Refining a minibinder against a DUF2007 domain-containing protein

The target is a DUF2007 domain-containing protein from Chloroflexota, or possibly one domain of it: MWIEITKAPNLMVAEIWKELFDAEGVTAFIVPDTTDWEGVSEQQPRRVLVPMDKKHVAEEVMRKL

The starting binder has 81 residues: SKEEEYMEEVLKLFHELVEEGLSPEDLAEILTDEQLERIAEAAKKFMENREMFASFAALGYSREILRKFLEFLEMVIEKVQ

Modelled complex:
Amino acid sequence: MWIEITKAPNLMVAEIWKELFDAEGVTAFIVPDTTDWEGVSEQQPRRVLVPMDKKHVAEEVMRKL
Amino acid sequence: SKEEEYMEEVLKLFHELVEEGLSPEDLAEILTDEQLERIAEAAKKFMENREMFASFAALGYSREILRKFLEFLEMVIEKVQ
Repeated sequence: MWIEITKAPNLMVAEIWKELFDAEGVTAFIVPDTTDWEGVSEQQPRRVLVPMDKKHVAEEVMRKL
Repeated sequence: SKEEEYMEEVLKLFHELVEEGLSPEDLAEILTDEQLERIAEAAKKFMENREMFASFAALGYSREILRKFLEFLEMVIEKVQ
């Protein structure tokens, strides 16, 4: 089961979160936070998702920033 | 067409996430109702158009990924009904 741990304003921020989670052993997925995906640019918002059983680890990662 | 362009973006996302280990069922549960409705609308046209399917194979997607994508699209259509 996957949960949205945070939203990111663009792809670059989402990828930073994904790298930080990966470094702590938390798998993360990035999905668009928009309905229209026509020519989805790097500037459009994203959702960052982590496994529910890693929620507390992900929250700790975010707190240290 | 716009529907083709939309389906290309959906397929790209599907492929990336499935390659990273997200199941098609989990993807369908993660997406919002609005996103699912939009995908279902496009998917009905896509599944009736064999030329569009062939063009995606020409973009380098494997038969297995495309087959899984069709199964995902069928699941999304059923879920939206």

The site spans target strands carrying W2, F29, P32 and L49, and a target loop that includes T35, D36, W37 and E38. Binder residues Y6, E9, V10, L13, L31 and I39 gather around the target's W37, while binder residues E20, L22, D26 and I30 lie against the strands. The binder's Q35 hydrogen bonds to the target backbone at P32 and T34.

Nothing here is measured: the structures are predicted, and each effect on binding reflects how a model rates the interface. Each round alters the current lead, meaning the best binder so far.

Q: Round 1 tries L13Y in the binder's first helix, where leucine rests against the target's P32 and W37. What happens?

A: Computed binding goes down, and L13 stays. The variant cannot be placed reliably on the target, so one can only infer that the larger, more polar tyrosine fits this hydrophobic spot poorly.

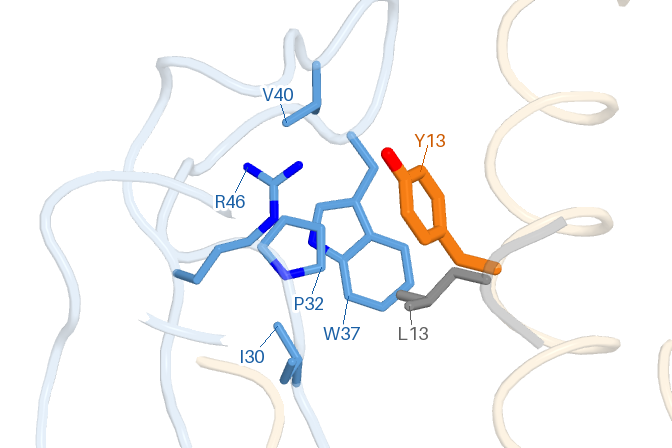
L13Y is shown with the old side chain in gray, the new one in orange and target residues, including P32 and W37, in blue. The close-ups each come from a single predicted structure, whose polar contacts are dashed; some don't hold up in repeat predictions, and the text doesn't count them.

Q: Round 2 makes L22V in a binder loop, at a leucine touching the target's W2 and F29. How does valine fare?

A: It brings a predicted loss and is dropped. The model is unsure how this variant docks, but a shorter side chain may struggle to reach both aromatic rings.

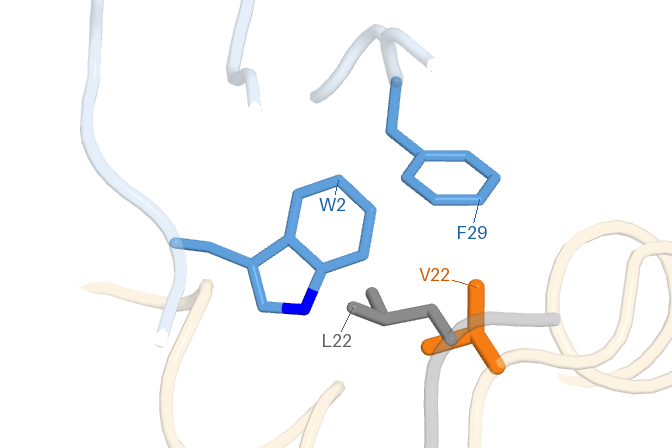
L22V is shown beside the target's W2 and F29.

Q: Round 3 tests L17A. This first-helix leucine only grazes the target's F29, I30 and V31. What does alanine do?

A: Computed binding goes up sharply, and the variant becomes the current lead. The alanine sits against the target's F29. Binder L13 trades target P32 for F29 and V31, and binder K2 reaches target E38. A small side chain probably lets the helix settle more snugly against the strand.

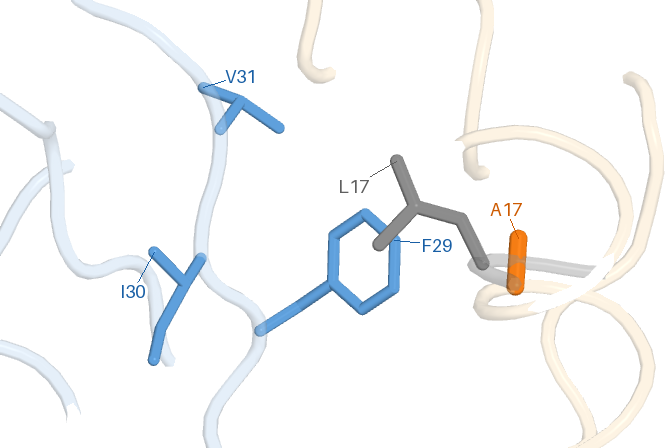
L17A is shown with the target's F29, I30 and V31.

Q: Round 4 brings E9Y, replacing a first-helix glutamate that lies on the target's W37. Which way does the prediction move?

A: There is a predicted gain, and E9Y is carried forward. The tyrosine touches the target's P32 and V40 as well as W37, suggesting that a ring suits this nonpolar patch better than a charge does. The gain comes even though binder Y6 loses its hydrogen bond to the target's T35 backbone and binder E20 leaves target F29.

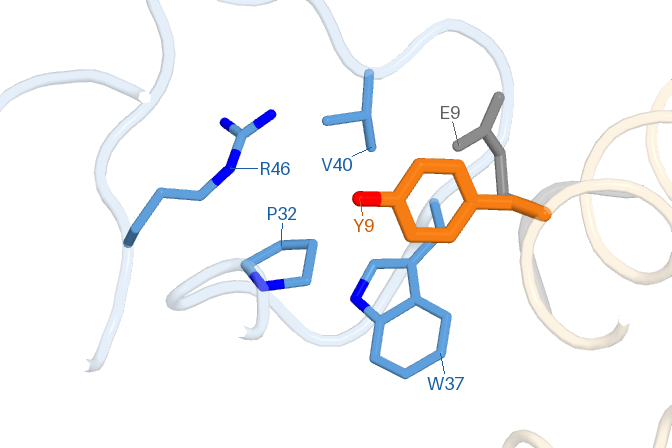
E9Y is shown among the target's P32, W37, V40 and R46.

Q: Round 5 makes I30V in the second helix. The isoleucine contacts the target's W2, F29, V31 and L49, and its backbone hydrogen bonds to target R47. What follows?

A: The predicted loss is large, so the current lead is unchanged. Valine keeps the backbone bond and the target's W2 and L49, but misses F29 and V31. Among other shifts, binder L13 leaves target V31, binder D26 loses its hydrogen bond to target W2, and binder E20 returns to target F29. Thinner packing on the strands may explain the loss in this background.

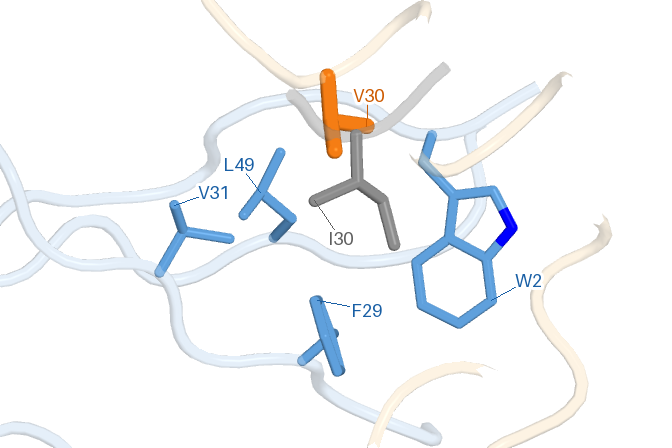
I30V is shown with the target's W2, F29, V31 and L49.

Q: In round 6, E5V replaces a first-helix glutamate that touches the target's E38. What is the effect?

A: The change is predicted to be harmful and is not kept. Valine touches the same target residue, so the contacts offer no explanation, though valine's weaker preference for helices could contribute.

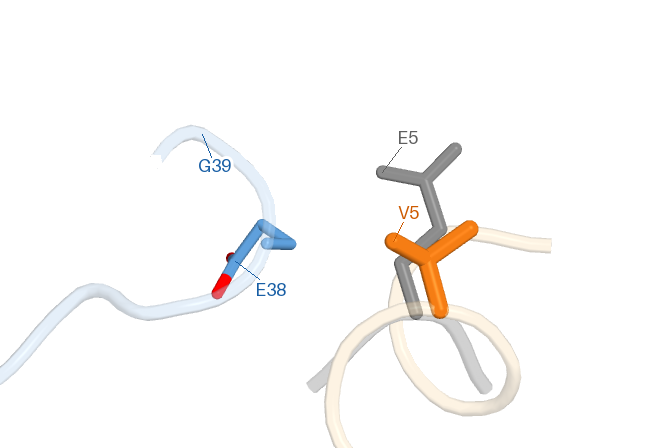
E5V is shown near the target's E38 and G39.

Q: Round 7 reverses a charge with E34R, at a third-helix position that just brushes the target's T35. How does it turn out?

A: Computed binding goes down steeply, and the glutamate stays. Arginine also only brushes that threonine, while binder L31 loses contact with target V31. These small differences leave the size of the drop unexplained.

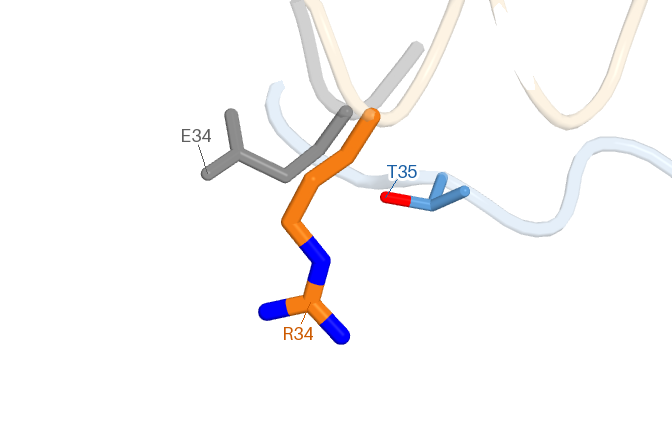
E34R is shown next to the target's T35.

Q: Round 8 combines Y6H+M7N+N49D. The tyrosine lies against the target's D36 and W37, while its first-helix neighbor M7 and the binder loop residue N49 make no lasting target contact. What is the result?

A: Computed binding is about the same, and the current lead stands. Histidine keeps the tyrosine's partners, and the other two positions still do not engage the target. Either ring seems able to serve here.

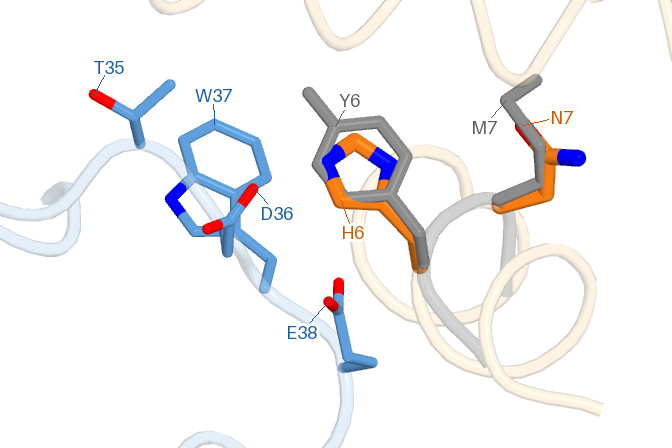
Y6H+M7N is shown with the target's T35, D36, W37 and E38.

Q: Round 9 tries Y6H+E20A+I30V. The tyrosine touches target D36 and W37, the first-helix glutamate forms a salt bridge with target K18, and the isoleucine meets target W2, F29, V31 and L49. How does the set do?

A: Computed binding goes up, and all three changes join the current lead. Histidine keeps the tyrosine's contacts and adds a hydrogen bond to the target's W37 backbone. Alanine gives up the salt bridge and rests on target F29. Valine again misses target F29 and V31, and binder D26 again loses its hydrogen bond to target W2.

No single change can take the credit. Since I30V alone is a large predicted loss, its effect seems to depend on its company, and the new alanine's contact with target F29 may compensate for the shorter reach.

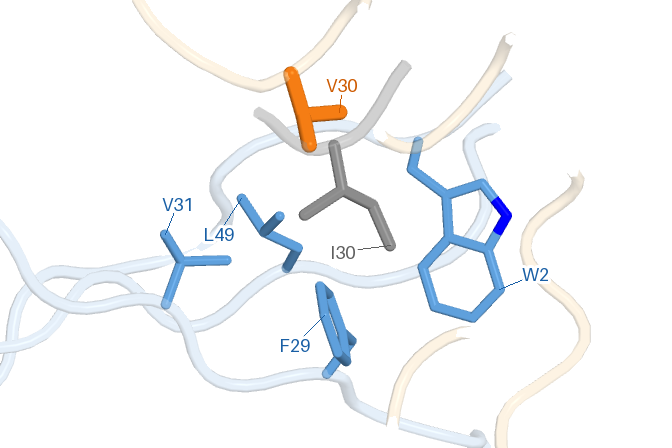
I30V is shown facing the target's W2, F29, V31 and L49.

Q: Round 10 applies E34A to the glutamate that skims the target's T35. What comes of removing its charge?

A: The change is predicted to be harmless but brings no gain, so it is left out. Alanine skims the same residue. This suggests that the loss in round 7 comes from adding arginine more than from removing glutamate, although the background now differs.

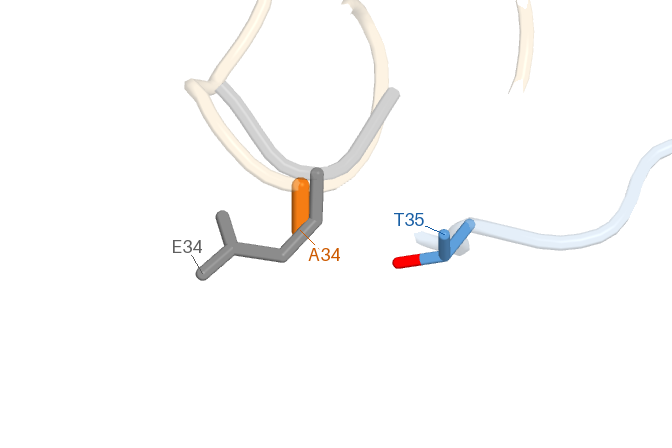
E34A is shown beside the target's T35.

Q: Round 11 makes A58G in the fourth helix, where alanine has no stable contact with the target. Does the prediction shift?

A: Computed binding holds roughly level, and the alanine stays. Glycine makes no stable contact either. It can loosen a helix, but no such cost shows in the interface prediction.

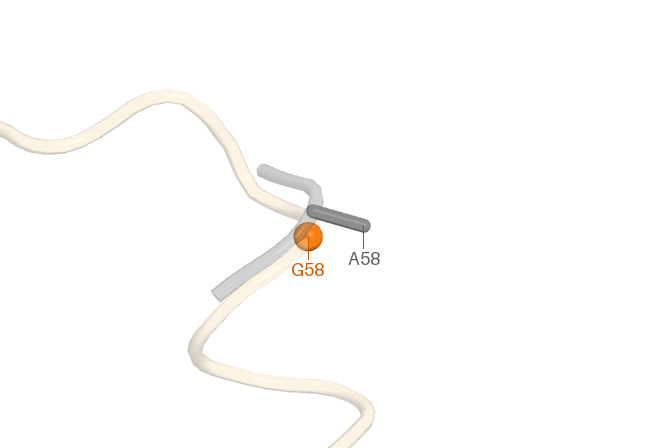
A58G is shown with no target residue close enough to draw.

Q: Round 12 joins K2R+F14Y+E78K. The lysine touches the target's E38, while binder F14 in the first helix and E78 in the fifth have no regular target partner. What do they do together?

A: There is no clear predicted gain or loss, and none is kept. Arginine takes over the lysine's contact and the other two gain none, which probably leaves the interface much as it is.

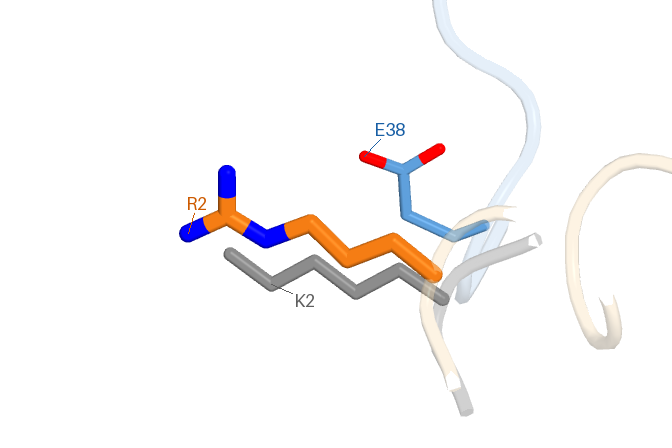
K2R is shown with the target's E38.

Q: Round 13 tests A17Y, at the alanine lying against the target's F29. How does an aromatic ring fare here?

A: It is predicted to be very harmful, and alanine is retained. Tyrosine still touches target F29, but binder L27 loses that contact, while binder L31 gains target V31. Together with round 3, this suggests that bulk here props the binder away from its preferred fit.

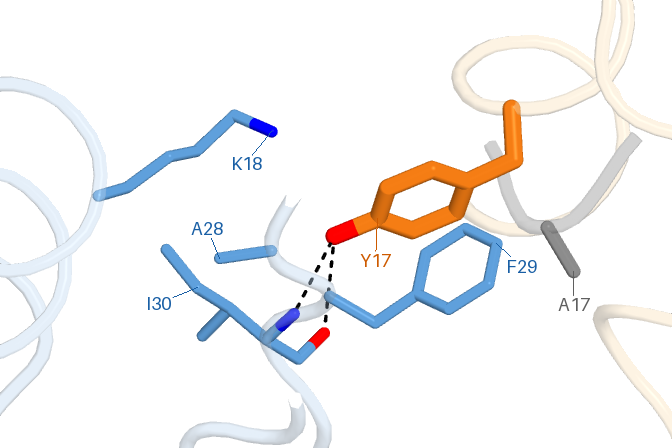
A17Y is shown among the target's K18, A28, F29 and I30.

Q: Round 14 makes A17L+D26Y+Q35Y. The alanine touches target F29, and the second-helix aspartate touches target W2. The third-helix glutamine lies on target W37 and hydrogen bonds to the target backbone at P32 and T34. What happens?

A: A large predicted loss rules the set out. No trustworthy bound arrangement emerges, so the new contacts are unknown. Renewed bulk at binder position 17 and removal of the glutamine's hydrogen bonding group are plausible causes, but the three changes cannot be separated.

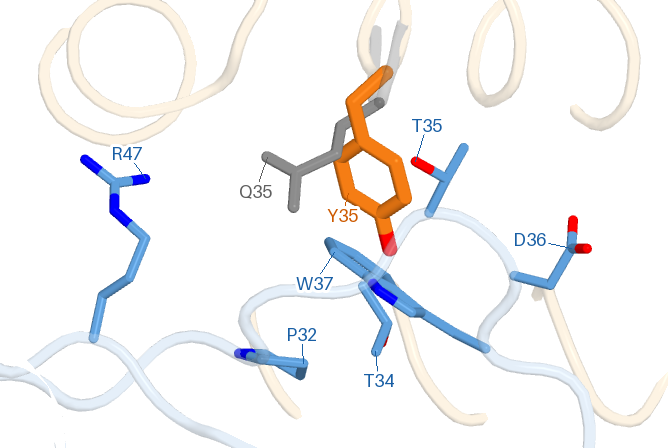
Q35Y is shown with the variant laid onto the earlier design's pose, near the target's P32, T34 and W37.

Q: Round 15 takes K2R alone, at the first-helix lysine touching the target's E38. What does it do by itself?

A: Computed binding hardly moves, and lysine stays. Arginine forms salt bridges with the target's D36 and E38, but such pairs may add little near a helix end, where water is likely to compete for them.

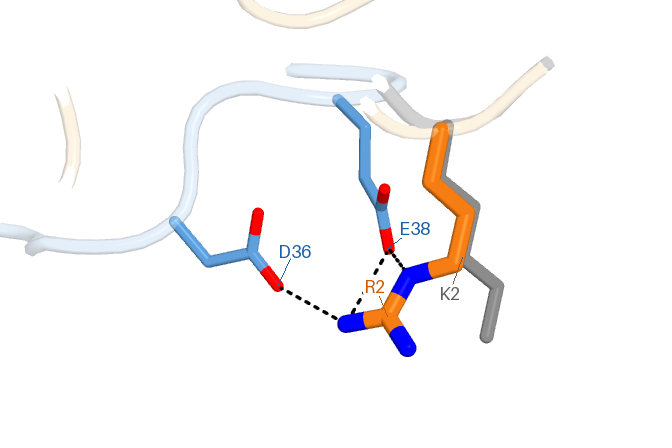
K2R is shown with the target's D36 and E38.

Q: Round 16 tries R67E, at a fifth-helix arginine without a persistent target contact. What does this charge reversal do?

A: It is predicted to be neutral and is not adopted. Glutamate also stays clear of the target, which likely explains the lack of effect.

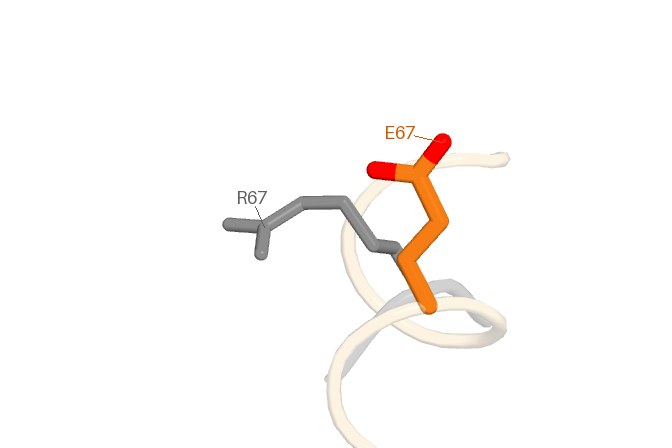
R67E is shown with no target residue within drawing range.

The best design overall is the one from round 9. It carries Y6H+E9Y+L17A+E20A+I30V, has a confidently modelled interface and shows a large predicted gain over the start: SKEEEHMEYVLKLFHEAVEAGLSPEDLAEVLTDEQLERIAEAAKKFMENREMFASFAALGYSREILRKFLEFLEMVIEKVQ

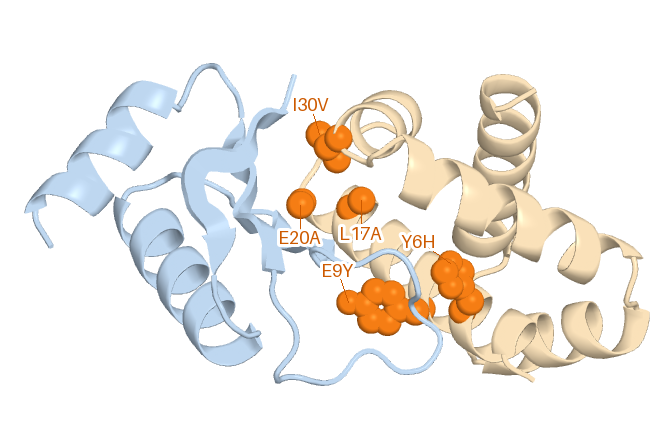
The final complex is shown with the target in pale blue, the binder in pale orange and side chains that differ from the start as orange spheres.

The predictions favor a binder that surrounds the target's W37 and covers its F29 and W2. Around W37, that means a tyrosine at binder position 9, a histidine or tyrosine ring at 6, and the aliphatic binder residues V10, L13, L31 and I39. Over the strands, it means a small alanine at binder position 17 and leucine at 22. Valine at binder position 30 is favored only alongside H6 and A20; without them, isoleucine does much better. Hydrogen bonds from binder Q35 to the target backbone, and from the backbone of binder position 30 to target R47, persist in the best design, though neither is tested in isolation.

The predictions argue against bulk at binder position 17, tyrosine at 13, valine at 5 or 22, and arginine at 34. Extra salt bridges from binder position 2 and the changes tried away from the interface make little computed difference. Close, well-sized packing on the target's aromatic residues appears to matter most.